The starting design is an 89-residue minibinder that lays its first and third helices against a DUF6968 domain-containing protein from Polyangium.

Target sequence: MLVIAEREYEFVFDDARPSEKVWLRVGAPEEKDASKWVLPFEIIGPGQRRMERVFSAVDAVQSLQWGLQMIALELRSLQSSARGKLHFLDEESLGFDPLNIP

Starting binder sequence: SKLSVKELVLKVMEANVALRRSGNDKEKIRESIDAIKRLIEKMREEAASSGDSGKFPDIRRGVIIFLKDLIDDFGVSREELQKYMDALQ

The predicted pose of the binder on its target:
């Protein structure tokens, strides 16, 4: 994938072990078939964890718009499975809070 | 439903994430279909209430892709999902 955006998080474990880094990498939208576009992404950490996935959408714009929401959900799922919280800019936040759009 | 269309889209997305983490879990497949059904029902209610039968065109097309993924990636029968696809056009 061609990486177009990256974000680093601090993963703060629910127990008192030292925190670790988590990286999000987002690739450029890719056309796969007629009327199918994918947004590739990967989430690296904590520890040896690595997730590589694509999100499928009807076009490139939807792949970005809905893909970022799906990435936020994957990061929340990681918090549960790895038993901790992600911190961005020294706050407990994923940094994907949606804007209110009419 | 008490949830808005936007909240129900999020529920569909949450169900999709849970299903993909669990693999081919039949309970998670059923939950994904149920979430999609509730979203379709809510969109139809709001479209009827506003008199706009073409309301939510981006959401309708996105949900069709979710349904196709259930067929292609999780082996759900096209016959089972065809009524939902027809409702979305």
């Amino acid at each position: 994938m061609l990486v177009i955006a990256e974000r680093e998080y601090e993963f703060v474990f629910d127990d008192a072990r030292p925190s670790e880094k988590v990286w999000l990498r987002v690739g450029a939208p890719e056309e796969k078939d007629a009327s199918k576009w994918v947004l590739p992404f990967e989430i690296i950490g904590p520890g040896q964890r690595r997730m590589e996935r694509v999100f499928s959408a009807v076009d490139a714009v939807q792949s970005l718009q809905w893909g970022l929401q799906m990435i936020a959900l994957e990061l929340r799922s990681l918090q549960s499975s790895a038993r901790g919280k992600l911190h961005f800019l020294d706050e407990e936040s994923l940094g994907f809070d949606p804007l209110n759009i009419p | 439903s008490k949830l808005s269309v936007k909240e129900l889209v999020l529920k569909v997305m949450e169900a999709n994430v849970a299903l993909r983490r669990s693999g081919n879990d039949k309970e998670k497949i059923r939950e994904s279909i149920d979430a999609i059904k509730r979203l379709i029902e809510k969109m139809r209610e709001e479209a009827a209430s506003s008199g706009d039968s073409g309301k939510f065109p981006d959401i309708r097309r996105g949900v069709i892709i979710f349904l196709k993924d259930l067929i292609d990636d999780f082996g759900v029968s096209r016959e089972e999902l065809q009524k939902y696809m027809d409702a979305l056009q």

The binder's helix 1 runs along a helical face of the target that includes W66, Q69, M70, L73, E74 and S77, and also reaches R53 on a strand. Helix 3 meets the target's F55, S56, A57, V58, Q62 and W66. All structures and binding outcomes here come from computation, and none has been measured. Each step makes one mutation in the incumbent, the best binder so far.

We begin with R20→H in helix 1, where the binder's arginine rests against the target's R53. The mutation is worth a look, because it is predicted to improve binding. Histidine keeps the contact, and the binder's N16 gains a hydrogen bond to R53. Replacing a positive side chain with a compact, mostly neutral ring plausibly eases repulsion from the target's arginine. The H20 design becomes the incumbent.

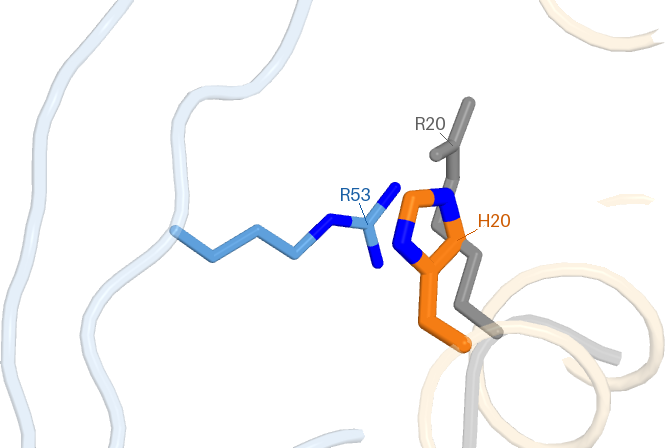
R20→H beside the target's R53, with the old side chain in gray, the new one in orange and target residues in blue. Here and below, any dashes link polar atoms that lie close in one sampled model; the text goes by what most predictions agree on, which may be fewer bonds.

H20→Q changes that same neighbor of the target's R53. Modeling places it far below the incumbent. Glutamine touches R53 and even hydrogen-bonds to it, but the bond from the binder's N16 disappears. Removing the positive charge is apparently not enough: the ring may suit R53 better while leaving N16 free to bond. H20 stays.

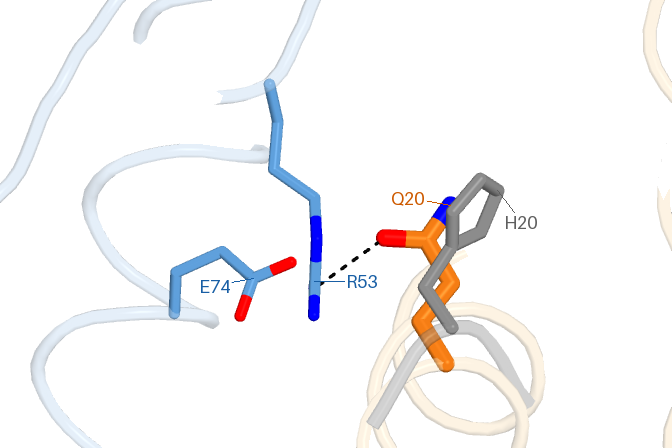
H20→Q with the target's R53 and E74.

In helix 3, I59→Y replaces an isoleucine that only grazes the target's W66 in the incumbent. With this mutation, predicted affinity stays about the same. Tyrosine makes fuller contact with W66, yet the extra aromatic surface brings no clear benefit, and the mutation is not kept.

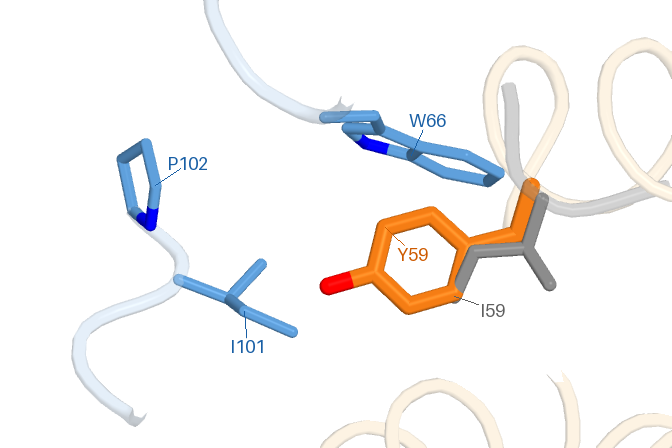
I59→Y with the target's W66, I101 and P102.

Next door, D58→L alters a binder residue that has a backbone hydrogen bond with the target's Q62. I'd call it a predicted loss for binding. The backbone bond survives, and the binder's V9 gains contact with the target's W66, so the contacts do not explain the decline. Aspartate may simply suit the local helix or the surrounding water better, and it is retained.

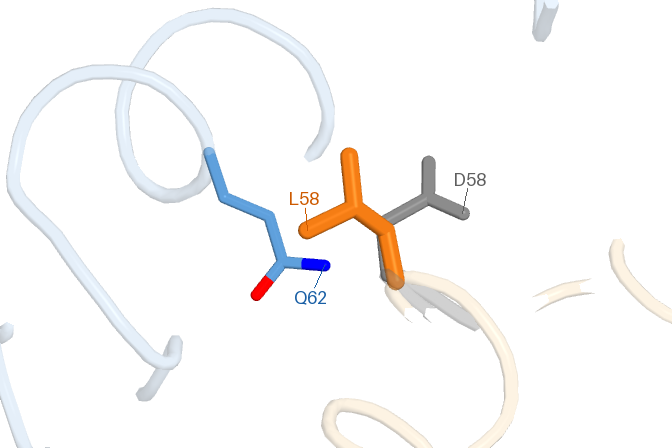
D58→L with the target's Q62.

N16→H returns to helix 1, where the asparagine hydrogen-bonds to the target's R53 and lies against its M70. The mutation is expected to impair binding. Histidine still meets M70, and the binder's V17 now does too, but the bond to R53 is gone. The short amide probably places its oxygen where the arginine can use it, so N16 remains.

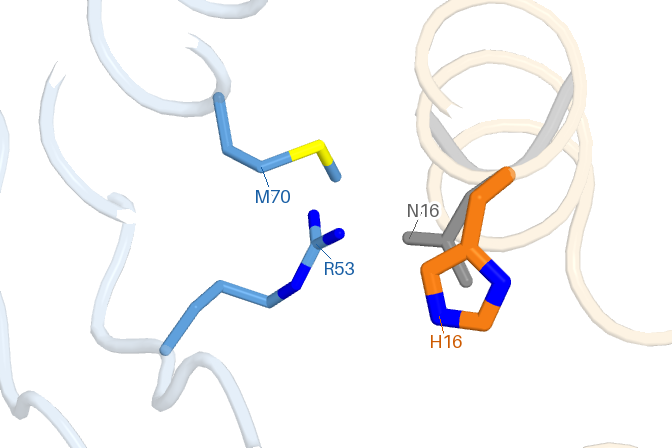
N16→H with the target's R53 and M70.

V17→F enlarges a binder side chain that sits against the target's L73 and E74. Compared with the incumbent, this design shows a loss of predicted affinity. Phenylalanine keeps both neighbors and reaches the target's M70 and S77 as well. Touching more need not mean fitting better: the ring may crowd a spot that valine already fills adequately. V17 stays.

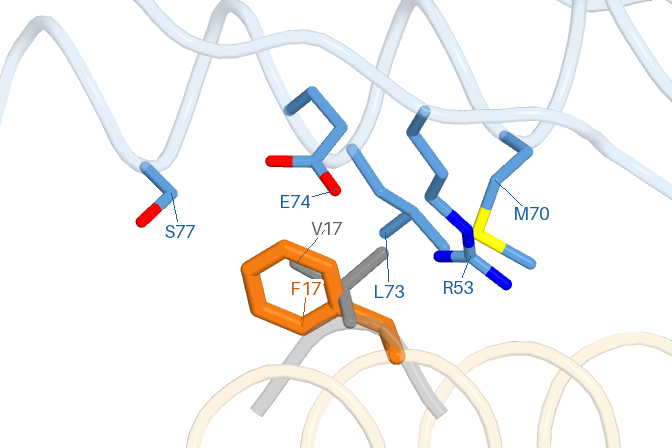
V17→F with the target's R53, M70, L73, E74 and S77.

D69→T changes a helix 3 aspartate that, in the incumbent, forms a salt bridge with the target's K36. It deserves a look, because it is predicted to impair binding severely. The mutant cannot be placed on the target with confidence, so there are no new contacts to interpret. Threonine lacks the charge that pairs with lysine, and its branched side chain is less comfortable in a helix; either could contribute. D69 is kept.

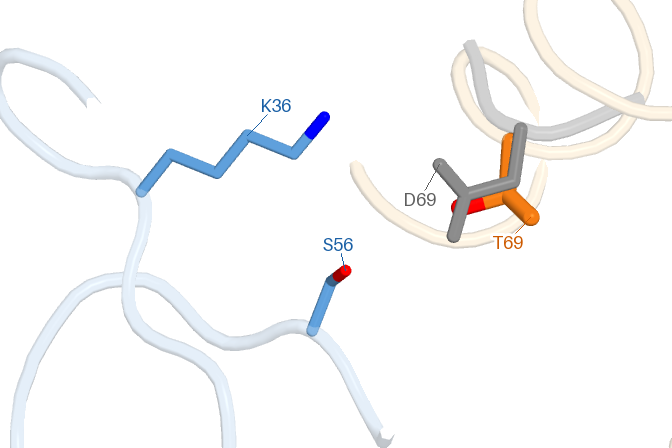
D69→T with the target's K36 and S56.

One turn earlier, I65→P replaces the binder's isoleucine lying across the target's S56, A57 and V58. The calculation puts it roughly level with the incumbent. Proline touches only S56, and the salt bridge from the binder's D69 to the target's K36 is lost. Meanwhile, the binder's V9 meets the target's W66, and its F66 meets the target's M70. These gains may offset the losses, which is notable given how often proline disturbs a helix. The incumbent is unchanged.

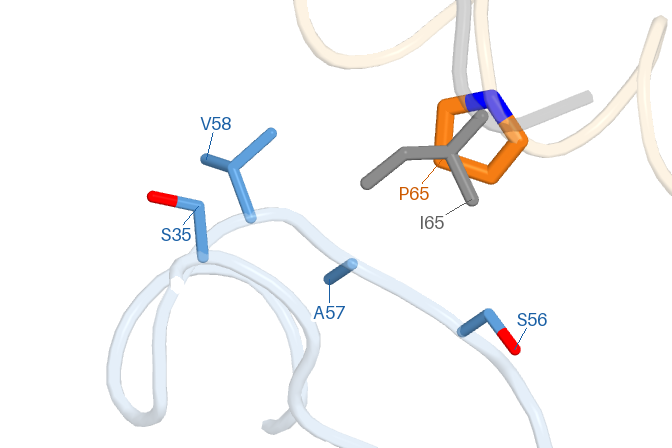
I65→P with the target's S35, S56, A57 and V58.

I59→T revisits the binder position that brushes the target's W66. With this mutation, predicted affinity increases. Threonine settles against W66, while the binder's I65 loses contact with the target's V58. Tyrosine also reached W66 without any gain, so that contact alone cannot explain the result. A smaller, partly polar side chain may let helix 3 sit a little differently. The design carrying R20→H + I59→T is now the incumbent.

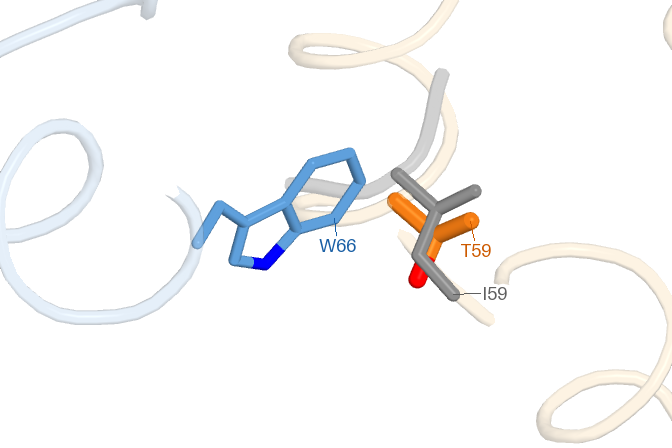
I59→T with the target's W66.

N16→Q lengthens by one carbon the binder's amide that bonds to the target's R53 and touches M70. I'd count it as a setback for predicted binding. Glutamine makes no bond to R53 and only skims M70. The binder's V17 picks up M70, but its R21 loses a hydrogen bond to the backbone of the target's E74. Together with the histidine result, this suggests that asparagine's exact reach matters, and it stays.

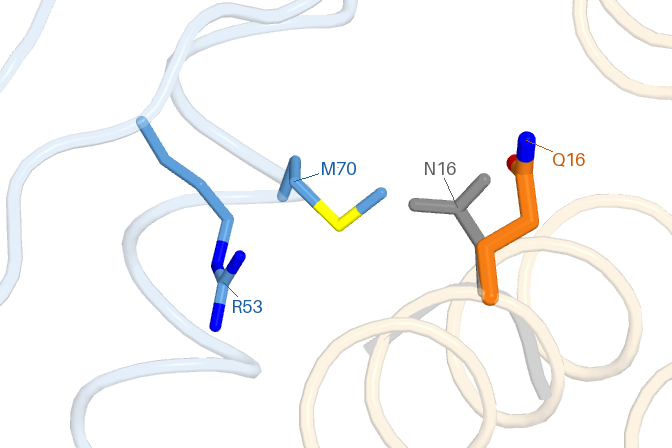
N16→Q with the target's R53 and M70.

I65→A trims a binder side chain that now contacts the target's S56 and A57. The model expects it to weaken binding. Alanine touches only A57. The binder's D69 loses both its salt bridge to the target's K36 and the hydrogen bond it makes to S56 in this incumbent, while the binder's D72 pairs with K36 instead. Proline also gave up the D69 salt bridge, with little effect, so the difference may lie in its retained contact with S56 or its gains elsewhere. I65 is retained.

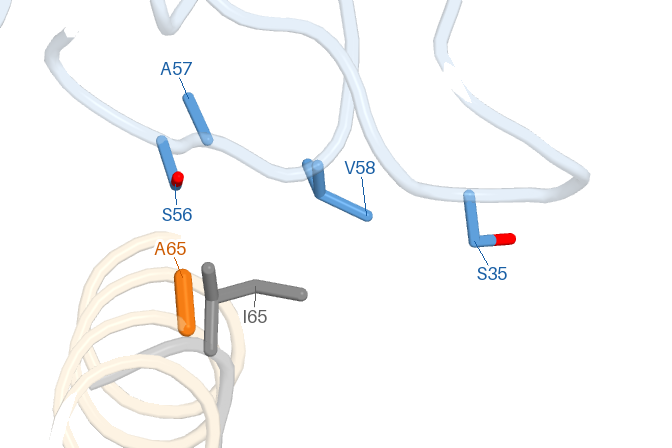
I65→A with the target's S35, S56, A57 and V58.

R61→K swaps one positive residue for another in helix 3, where the arginine leans on the target's V58. Against the incumbent, this binder shows essentially no change in computed affinity. Lysine keeps the contact, which suggests that the hydrocarbon stretch common to both side chains is what meets the valine. R61 stays.

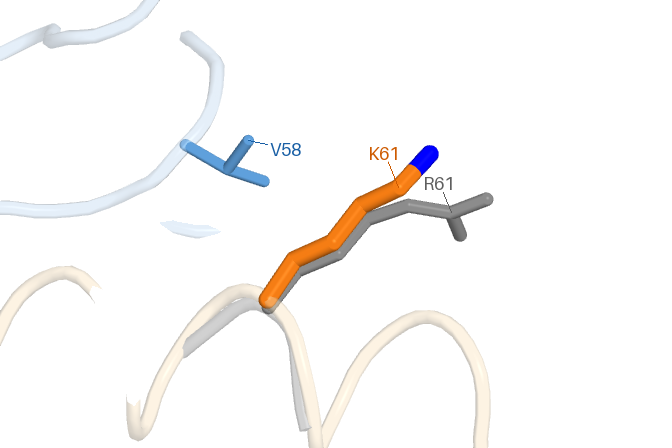
R61→K with the target's V58.

K28→A lies in the binder's helix 2, where the lysine has no consistent contact with the target. On examination, it leaves predicted binding about where it was. Alanine makes no lasting contact either, as fits a position away from the interface. The mutation is not carried forward.

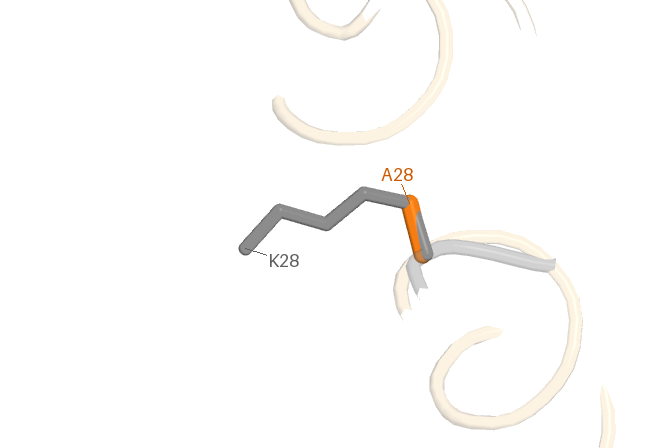
K28→A, with no target residue near enough to be drawn.

R21→Y replaces a well-connected arginine in helix 1. It forms a salt bridge with the target's E74, hydrogen-bonds to that residue's backbone, and both touches and hydrogen-bonds to S77. Modeling ranks the mutant far below the incumbent. Tyrosine lies against the target's M51 and S77 but makes none of those polar bonds, and the binder's D69 loses its bond to the target's S56. A new salt bridge between the binder's E14 and the target's R76 apparently cannot compensate. This acidic, polar patch seems to favor arginine's charge and hydrogen-bond donors, so R21 remains.

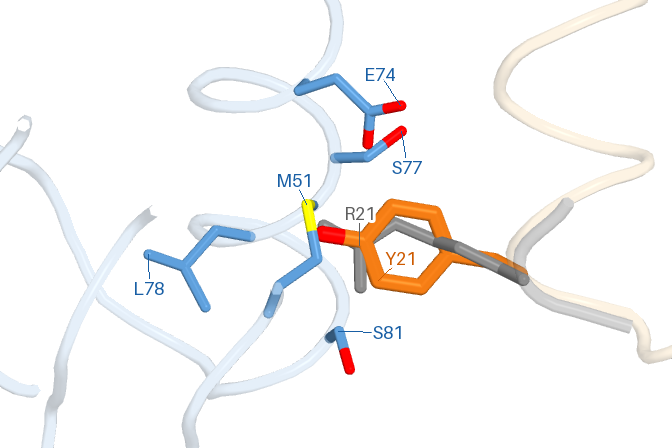
R21→Y with the target's M51, E74, S77, L78 and S81.

K68→P changes a helix 3 lysine that makes only glancing contact with the target's S35. Here, predicted affinity falls sharply. Proline has no stable contact of its own, and the effects spread: the binder's L10, D58 and T59 lose their links to the target's Q69, Q62 and W66, respectively. New contacts appear from the binder's V9, H20 and F66 to the target's I101, R53 and M70, in that order. Proline probably distorts the helix here and shifts how the binder sits, although it is tolerated at binder position 65. K68 is kept.

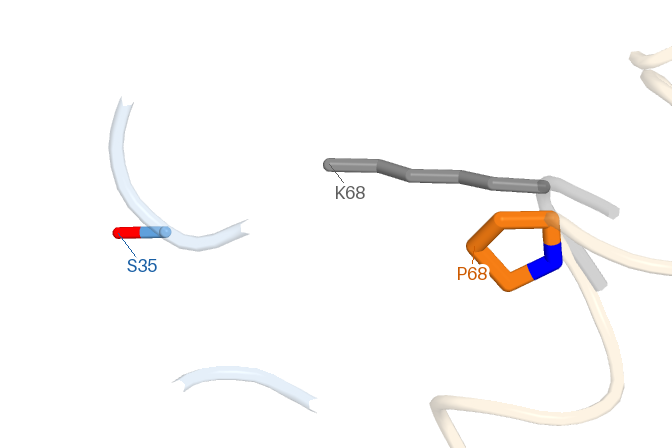
K68→P with the target's S35.

G62→H adds a side chain where the binder's glycine lightly touches the target's Q62 and W66. I'd call it a large predicted loss for binding. Histidine presses against the target's F55 and W66, and the binder's F66 loses contact with both. Helix 1 also rearranges, with L10 trading the target's Q69 for L73, and V9 and M13 reaching the target's I101. The glycine probably leaves room for the binder's F66 to meet the target's aromatic rings, and it stays.

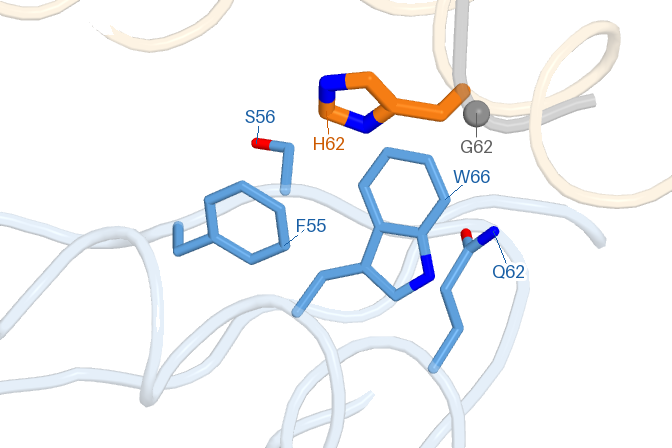
G62→H with the target's F55, S56, Q62 and W66.

The best design overall carries R20→H + I59→T. It is predicted to bind far better than the starting design, and its interface is modeled with confidence.

Final binder sequence: SKLSVKELVLKVMEANVALHRSGNDKEKIRESIDAIKRLIEKMREEAASSGDSGKFPDTRRGVIIFLKDLIDDFGVSREELQKYMDALQ

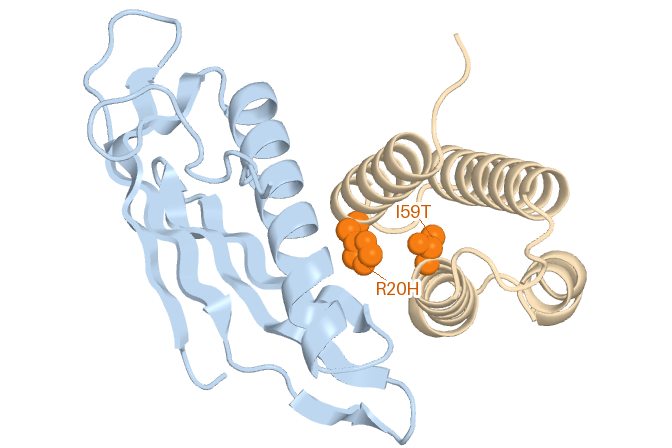
The whole final complex, with the target in pale blue, the binder in pale orange and the side chains that differ from the start as orange spheres.

For this target, the predictions favor a closely fitted nonpolar center bordered by well-placed polar groups. The binder's V9, L10, M13, V17 and F66 cover the target's F55, W66, Q69, M70 and L73, although of these only V17 was varied. Helix 1 does best with asparagine at 16 and histidine at 20 facing the target's R53, and arginine at 21 facing its E74 and S77. Helix 3 favors a small threonine at 59 beside the target's W66, glycine at 62, and aspartate at 69 near the target's K36 and S56. Aspartate is preferred to leucine at binder position 58, while 61 accepts arginine or lysine, and 65 does better with isoleucine or proline than with alanine.

The predictions argue against bulky rings at binder positions 17, 21 and 62, proline at 68, threonine at 69, and changes that break the bond between the binder's N16 and the target's R53. They favor judging each new contact by what it displaces elsewhere in the interface.